Designing an antibody Fv against a phage protein from Eubacteriales

The site on this phage protein from Eubacteriales mixes charged and nonpolar chemistry. It is largely helical, with aromatic rings set among many carboxylates, and a binder can hardly cover the rings without also displacing water from the charges beside them.

Target sequence: MDKYDKELLKKIDSGEELTRSELCDIIFEFEIERKDGGNRRWSRSVTTISKIGDRYFSTTWEEGLTEYQENEYYYQPVEVEKKTYEKTITVNEWVPVNQESEDK

Starting Fv: VH: QVQLQESGPGLVKPSETLSLTCTVSGYSNISGLAINWIRQPFGKGLEWMGYIYRRGGTYFNPSLKNRVTISRDTSKNQFSLKLSSVTAADTAVYYCARGASRRIIDYWGQGTTVTVSS VL: DIQMTQSPSSLSASVGDRVTITCRASQDIGDFLNWYQQKPGKAPKLLIYYADELMSGVPSRFSGSGSGTDYTFTISSLQPEDIATYFCQQGYNYPVTFGGGTKLEIK

Predicted structure:
Amino acid sequence: MDKYDKELLKKIDSGEELTRSELCDIIFEFEIERKDGGNRRWSRSVTTISKIGDRYFSTTWEEGLTEYQENEYYYQPVEVEKKTYEKTITVNEWVPVNQESEDK
Amino acid sequence: QVQLQESGPGLVKPSETLSLTCTVSGYSNISGLAINWIRQPFGKGLEWMGYIYRRGGTYFNPSLKNRVTISRDTSKNQFSLKLSSVTAADTAVYYCARGASRRIIDYWGQGTTVTVSS
Amino acid sequence: DIQMTQSPSSLSASVGDRVTITCRASQDIGDFLNWYQQKPGKAPKLLIYYADELMSGVPSRFSGSGSGTDYTFTISSLQPEDIATYFCQQGYNYPVTFGGGTKLEIK
Repeated sequence: MDKYDKELLKKIDSGEELTRSELCDIIFEFEIERKDGGNRRWSRSVTTISKIGDRYFSTTWEEGLTEYQENEYYYQPVEVEKKTYEKTITVNEWVPVNQESEDK
Repeated sequence: QVQLQESGPGLVKPSETLSLTCTVSGYSNISGLAINWIRQPFGKGLEWMGYIYRRGGTYFNPSLKNRVTISRDTSKNQFSLKLSSVTAADTAVYYCARGASRRIIDYWGQGTTVTVSS
Repeated sequence: DIQMTQSPSSLSASVGDRVTITCRASQDIGDFLNWYQQKPGKAPKLLIYYADELMSGVPSRFSGSGSGTDYTFTISSLQPEDIATYFCQQGYNYPVTFGGGTKLEIK
């Protein structure tokens, strides 16, 4: 992890707000996942999961959907962790009656 | 030995859309590449037009007033630049260039000249 | 936008001379300052990044220094092949901006 990535993490840990360029780096440079919210007329909410070193951050931002709607970066990143758990689900399906079929 | 090669029409009429392609060779997976587009009017300085991150996010120079679109097609190993509503002021050499973190531009294509005739 | 003021705009020097080019940013850019060489008819080539880090393969006669708003590029002993235009570029914030360039010629 380079020196400036460490400085970025230090800035986040201090609670200092990131600049627009730093937010774009968190959102796009370090992106590992994104999840799109529902489309509104002019924009949609996007949540991006970013990885910096061994740490993970969630940042919500607004993606413009028209030529005149710019992206907006209203929120600072929130540190997150990945939790894995199993759950059992019941699956129901309709299947053809098992009968012998003659021909093709 | 990554190579970047810009291509497109050398002449574009005013009010039309300039369309350029940056073809990557010597590299099998361009989804790990981030690309800047930069232009240089003759005898003048360099103007950064925009960037596409390796995962597809983009940022465009506000001075170009939403005339710029940058995209990629990983199946063709290509990045694309579109600049709409061109004028004579858009006459320049256009470069695609590989980006590194913190807006370092570490490898430049050869450049392609675009003239907007009016 | 962060403006990059580069000086001088042109410079003539003899082989063996020490050459110094300066770049001033309109605000503190946190050492996110890169230097490029553009030989006639060619694309720019990155020489120095993060103000003072030499790219691999760049001769040691090239160096960078500075911090905050003031940055300096130096060629310790000018060689004939160093004829070029040199540009600084800030990477601190969008939009990315370049200095106006310094055209270097040999006397």

All structures here are computed, and the effect of each substitution is inferred from a model's assessment of the interface rather than measured. The prefixes H: and L: mark the binder's heavy and light chains, and target residues have no prefix. Numbering is sequential along each chain.

1. The first variant changes H:Arg54 to Tyr in CDR-H2, where the arginine forms a salt bridge with the target's Glu29. It is a poorer predicted binder than the starting design. The model cannot place it on the target with confidence, plausibly because a neutral ring cannot replace the charge pairing.

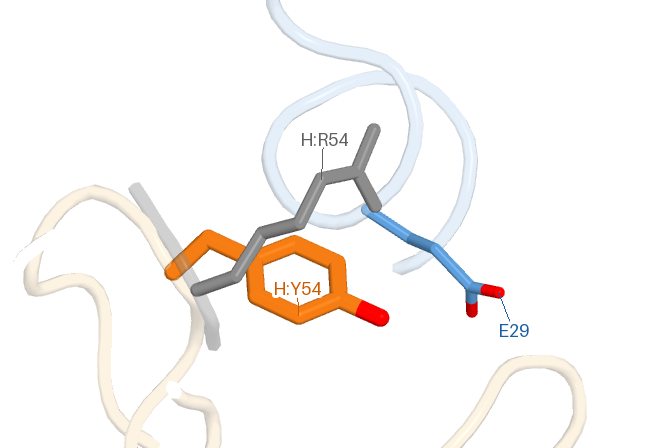
H:Arg54 to Tyr beside Glu29, with the old side chain in gray, the new one in orange and the target in blue. These views use one predicted model apiece and draw its polar contacts as dashes; a bond that most other predictions lack is treated as absent in the text.

2. H:Arg55 to Met in CDR-H2 is paired with L:Phe32 to Met in CDR-L1. The arginine rests against Glu31 and the phenylalanine against Tyr4. Predicted affinity is essentially unchanged, and the starting design remains the running best. H:Met55 still meets Glu31, while L:Met32 spans Lys3, Tyr4 and Glu7. The Fv shifts, gaining contacts with Ser21 and Asp25 but losing the hydrogen bond from H:Tyr59 to Arg20, so gains and losses may cancel.

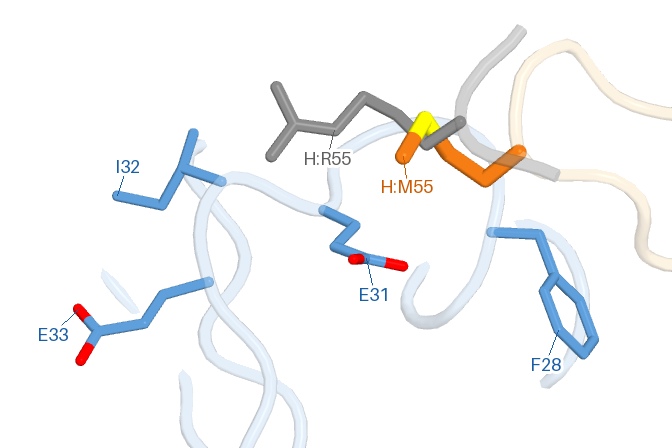
H:Arg55 to Met, with Phe28, Glu31, Ile32 and Glu33.

3. This variant combines H:Tyr51 to Trp with L:Tyr50 to Phe. The first tyrosine has no consistent target contact, and the second, in CDR-L2, lies against Tyr4. The pair is computed to be unfavorable. No reliable binding geometry emerges, so the cost could lie in the added bulk in CDR-H2, the missing hydroxyl in CDR-L2, or both.

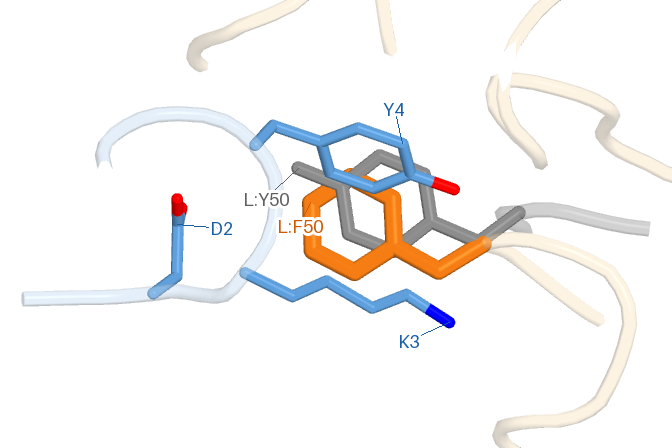
L:Tyr50 to Phe, with Asp2, Lys3 and Tyr4.

4. L:Tyr94 to Glu replaces a CDR-L3 ring that covers Ser21 and Cys24. Predicted affinity decreases sharply. The model finds no convincing complex, probably because the substitution both removes a packing surface and brings negative charge to an acidic site.

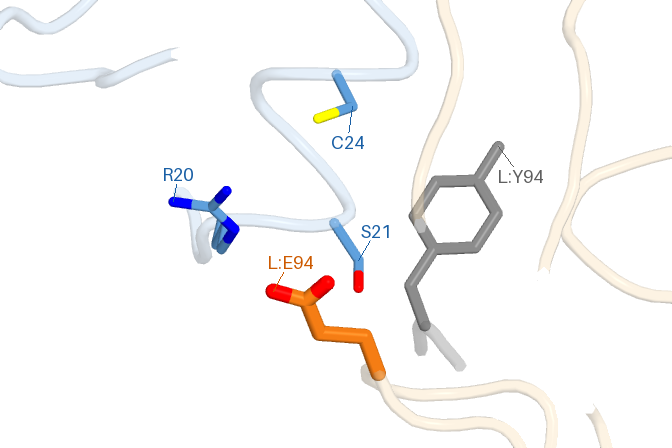
L:Tyr94 to Glu, with Arg20, Ser21 and Cys24.

5. H:Thr58 to Tyr enlarges a CDR-H2 residue that only grazes Phe28 and Asn71. The substitution is predicted to improve binding, and this variant becomes the running best. The tyrosine also reaches Glu63, Gly64 and Tyr73. Wider coverage of the rim may help, but all these contacts are too slight to explain the gain firmly.

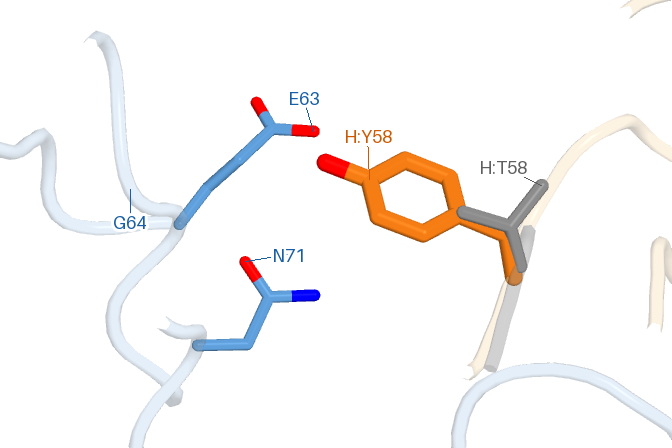
H:Thr58 to Tyr, with Glu63, Gly64 and Asn71.

6. H:Tyr53 to Trp and H:Gly57 to Tyr both add bulk to CDR-H2. H:Tyr53 hydrogen-bonds to Asp25 and lies against Phe28 and Glu29, while the glycine just brushes Phe28. By the model, this variant is less likely to bind than the running best. The tryptophan keeps the packing but hydrogen-bonds to Glu29 instead. H:Tyr57 contacts Phe28, Glu31 and Trp61, with hydrogen bonds to Glu31 and Arg34. Meanwhile H:Tyr59 loses its packing against Arg20 and Cys24, suggesting that the new contacts come at a neighbor's expense.

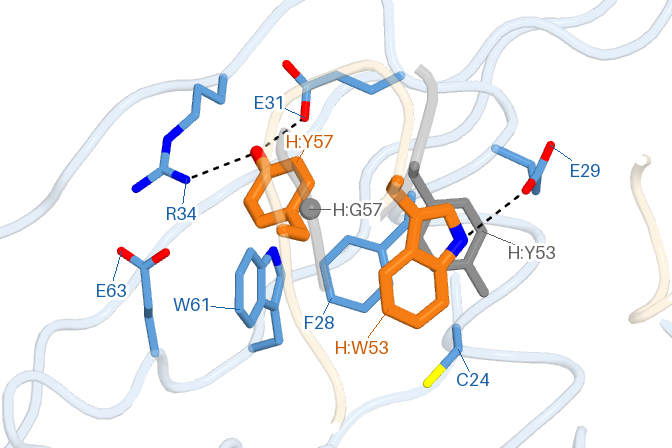
H:Tyr53 to Trp and H:Gly57 to Tyr, with Phe28, Glu29, Glu31, Arg34 and Trp61.

7. H:Tyr53 to Met and H:Arg103 to Tyr alter two partners of Asp25, which forms a hydrogen bond with the tyrosine and a salt bridge with the CDR-H3 arginine. The result is a far poorer predicted binder. Its position on the target is uncertain. Leaving a carboxylate without these partners is a likely cost, though the two effects cannot be separated.

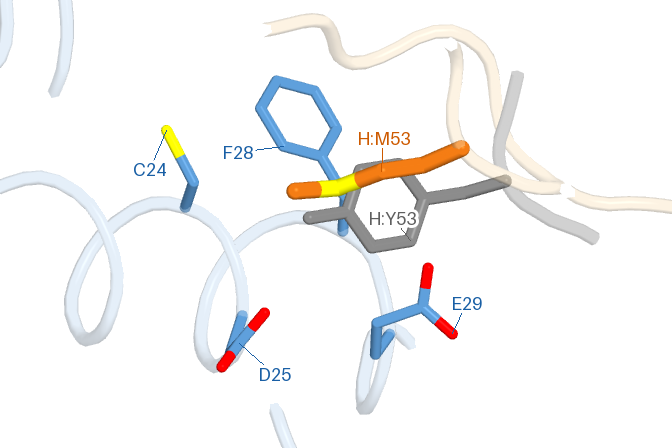
H:Tyr53 to Met, with Cys24, Asp25, Phe28 and Glu29.

8. H:Tyr53 to Trp now accompanies L:Tyr92 to Leu in CDR-L3. H:Tyr53 engages Asp25, Phe28 and Glu29, whereas L:Tyr92 only skims Thr19 and Ser21. Predicted affinity increases, and both substitutions enter the running best. The indole covers Cys24, Phe28 and Glu29 and hydrogen-bonds to Glu29, although H:Tyr59 no longer packs against Arg20. The leucine stays at the margin, near Ser21. The broader ring may suit this helical face, but neither substitution is tested alone.

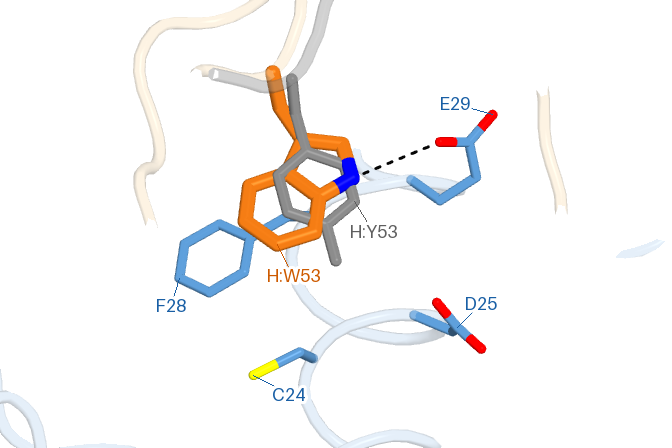
H:Tyr53 to Trp, with Cys24, Asp25, Phe28 and Glu29.

9. L:Asn93 to Phe replaces a CDR-L3 residue that sits against Ser21 and hydrogen-bonds to it. This is computed to be strongly unfavorable. The ring makes only glancing contact with Ser21, and H:Tyr59 loses its hydrogen bond to Arg20. Two polar interactions thus seem to be given up for little in return.

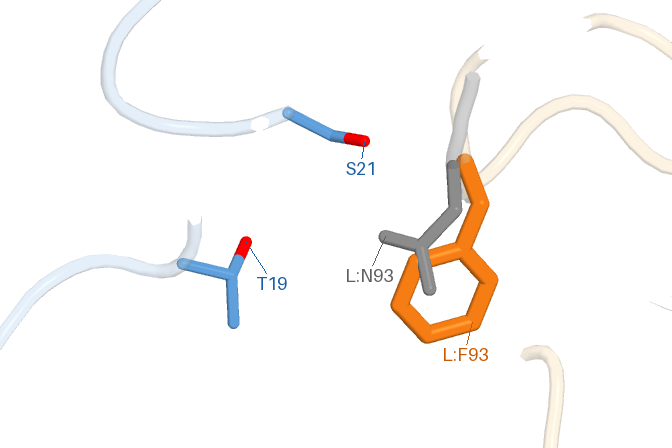
L:Asn93 to Phe, with Thr19 and Ser21.

10. L:Asn93 to Phe is combined with the reversion H:Tyr58 to Thr. The asparagine bonds to Ser21, and the tyrosine lightly touches Glu63, Gly64 and Asn71. Together the changes are predicted to impair binding severely. Neither new residue holds a steady target contact, and the Fv shifts. L:Asp31 gains a salt bridge with Lys3, which apparently cannot offset the hydrogen bonds lost from H:Trp53 to Glu29 and from H:Arg55 to the Ile32 backbone.

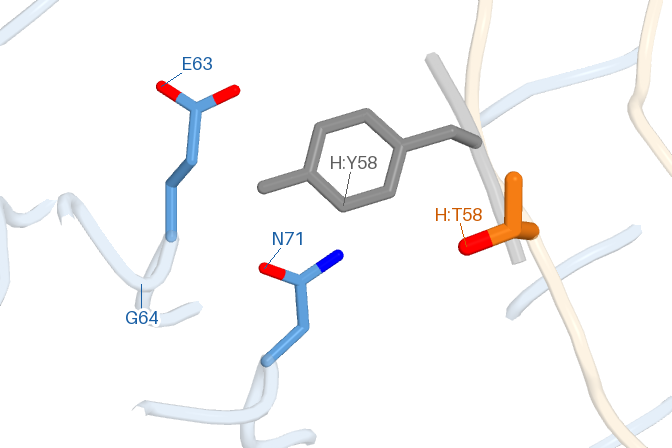
H:Tyr58 to Thr, with Glu63, Gly64 and Asn71.

11. L:Asn93 to Phe, again replacing the partner of Ser21, is combined with H:Arg102 to Val in CDR-H3. The arginine lies along Tyr4, hydrogen-bonds to its backbone and forms a salt bridge with Asp5. This variant is a better predicted binder and becomes the running best, with both substitutions. The valine nestles among Tyr4, Asp25, Glu29 and Phe30, while L:Phe93 hardly reaches Ser21. L:Asp31 pairs with Lys3, and L:Phe32 adds contacts with Lys3 and Glu7, though H:Tyr59 loses its bond to Arg20 and L:Tyr50 its packing against Tyr4. Since only the valine distinguishes this variant from variant 9, it earns the credit. A compact nonpolar group probably fits among these aromatic residues better than a long charged one.

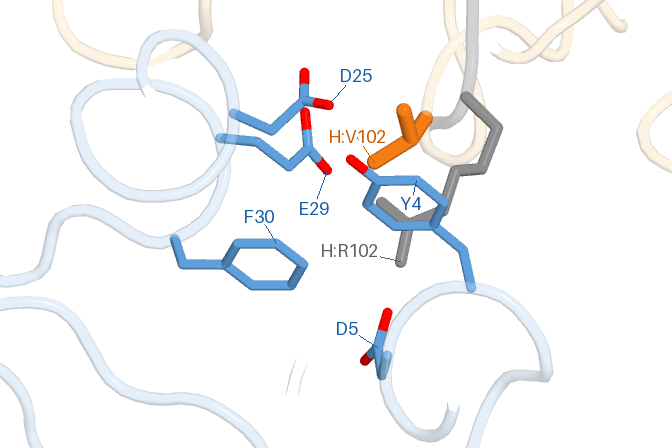
H:Arg102 to Val, with Tyr4, Asp5, Asp25, Glu29 and Phe30.

12. H:Gly57 to Tyr is made alone, at a position in faint contact with Phe28. Predicted affinity decreases. As in variant 6, the ring meets Phe28, Glu31 and Trp61 and hydrogen-bonds to Glu31 and Arg34. Despite some added packing in other loops, H:Trp53 loses its bond to Glu29, H:Arg55 its packing against Ile32, and H:Tyr59 its contact with Cys24. Glycine may provide the room or backbone freedom that lets CDR-H2 settle.

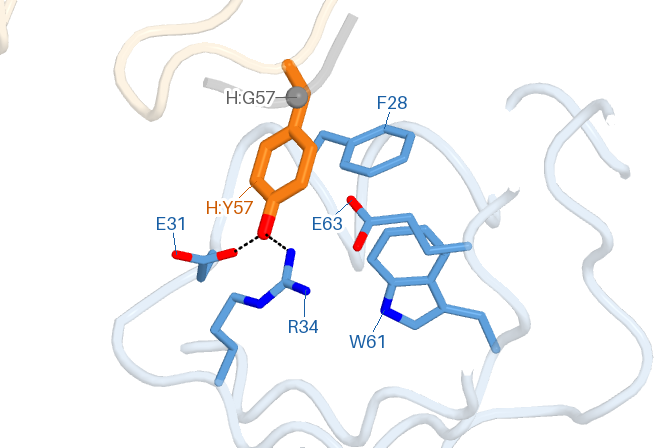
H:Gly57 to Tyr, with Phe28, Glu31, Arg34, Trp61 and Glu63.

13. H:Arg55 to Gln and H:Tyr59 to Leu shorten two CDR-H2 side chains. The arginine runs along Glu31 and Ile32 and hydrogen-bonds to the Ile32 backbone, and the tyrosine covers Cys24. The model makes this variant much less likely to bind. It yields no dependable arrangement of the complex, perhaps because the shorter residues cannot reach those partners.

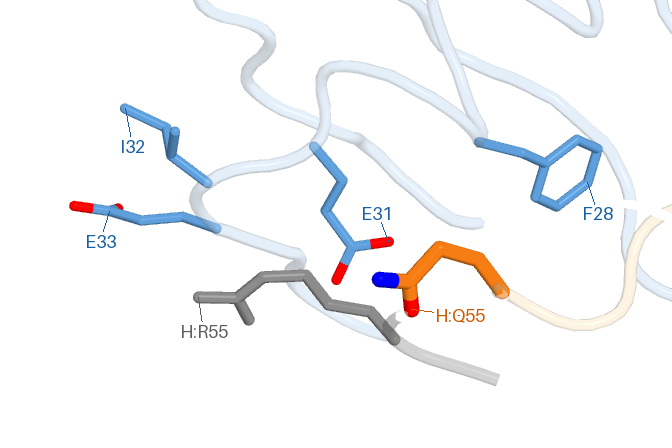
H:Arg55 to Gln, with Phe28, Glu31, Ile32 and Glu33.

14. H:Arg55 to Met is paired with H:Val102 to Leu. The arginine contacts Glu31 and Ile32, and the valine Tyr4, Asp25, Glu29 and Phe30. The combination is computed to be highly unfavorable. Leucine keeps the valine's neighbors, while methionine lies against Phe28 and Glu31 without the bond to Ile32. H:Trp53 switches its hydrogen bond from Glu29 to Asp25, H:Tyr59 leaves Cys24, and L:Tyr94 loses its backbone bond to Ser21. Methionine is tolerated in variant 2, where there is no Ile32 bond to lose. Here that loss, the bulk of leucine, or both may be responsible.

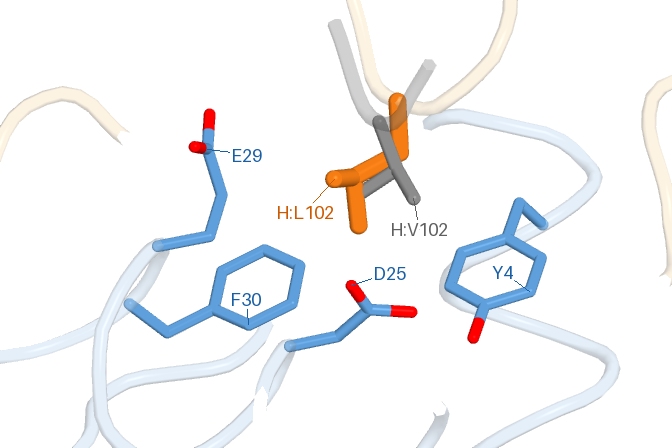
H:Val102 to Leu, with Tyr4, Asp25, Glu29 and Phe30.

15. L:Gly30 to Leu adds a side chain where CDR-L1 just grazes Lys3. Predicted affinity falls steeply. The leucine reaches Glu7, but across the interface H:Trp53 again trades its Glu29 bond for Asp25, and CDR-H2 loses packing against Ile32 and Cys24. Bulk at one edge may change how the whole Fv sits.

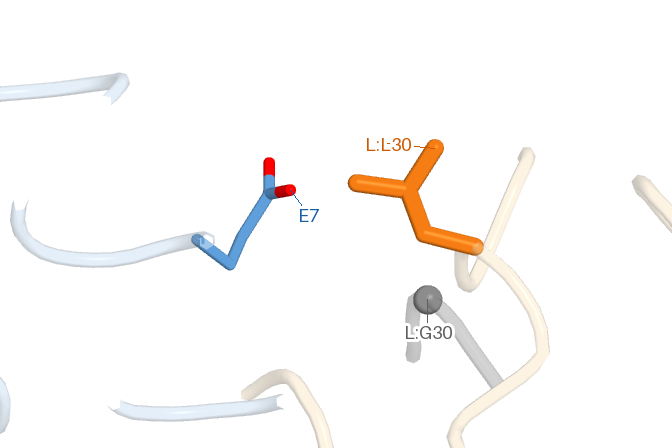
L:Gly30 to Leu, with Glu7.

16. L:Gly30 to Ser comes with L:Phe32 to Arg. The glycine brushes Lys3, and the ring spans Lys3, Tyr4 and Glu7. These substitutions are predicted to impair binding. Serine finds no steady partner. Arginine keeps the Tyr4 contact and forms a salt bridge with Glu7 but no longer packs against Lys3, and L:Tyr94 loses a hydrogen bond to Asp25. The ion pair may be worth less than the aromatic packing, although losing the glycine could also contribute.

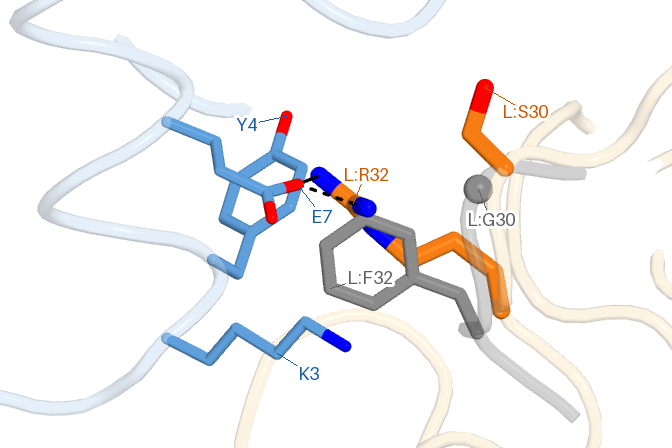
L:Phe32 to Arg and L:Gly30 to Ser, with Lys3, Tyr4 and Glu7.

The best design overall is variant 11, a far better predicted binder than the start, with a confidently modelled interface. It carries H:Tyr53 to Trp, H:Thr58 to Tyr, H:Arg102 to Val, L:Tyr92 to Leu and L:Asn93 to Phe.

Final Fv: VH: QVQLQESGPGLVKPSETLSLTCTVSGYSNISGLAINWIRQPFGKGLEWMGYIWRRGGYYFNPSLKNRVTISRDTSKNQFSLKLSSVTAADTAVYYCARGASVRIIDYWGQGTTVTVSS VL: DIQMTQSPSSLSASVGDRVTITCRASQDIGDFLNWYQQKPGKAPKLLIYYADELMSGVPSRFSGSGSGTDYTFTISSLQPEDIATYFCQQGLFYPVTFGGGTKLEIK

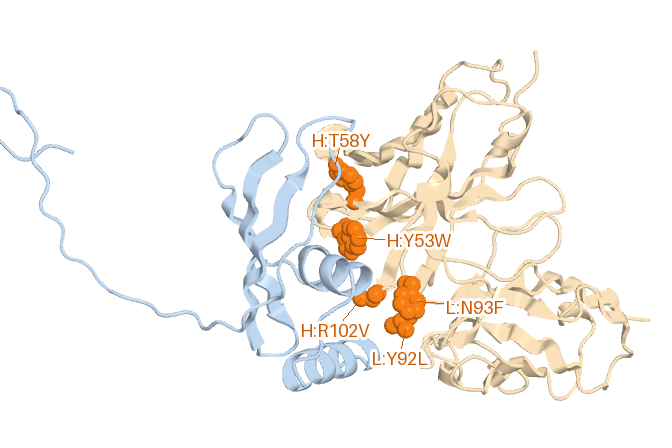
The whole final complex, with the target in pale blue, the binder in pale orange and the side chains that differ from the start as orange spheres.

The predictions favor a binder that pairs the central carboxylates with arginines and covers the surrounding surface with rings. H:Arg54 meets Glu29, H:Arg103 meets Asp25, and H:Arg55 reaches the Ile32 backbone. H:Trp53 lies over Phe28 and Glu29, H:Tyr59 and L:Tyr94 cover Cys24, and L:Phe32 and L:Tyr50 hold the target's N-terminal segment, where L:Asp31 pairs with Lys3. Positive charge is not preferred everywhere: at H:102, compact valine beside Tyr4 and Phe30 is favored over arginine. Tyrosine is favored over threonine at the rim position H:58, whereas L:Phe93 appears to be a passenger, being unfavorable on its own.

The predictions argue against an acid at L:94, against removing the partners of Asp25 and Glu29, and against bulky replacements for H:Gly57 and L:Gly30. At those two glycines, a larger side chain gains contacts of its own while established ones are lost elsewhere, so each substitution is best judged across the whole interface.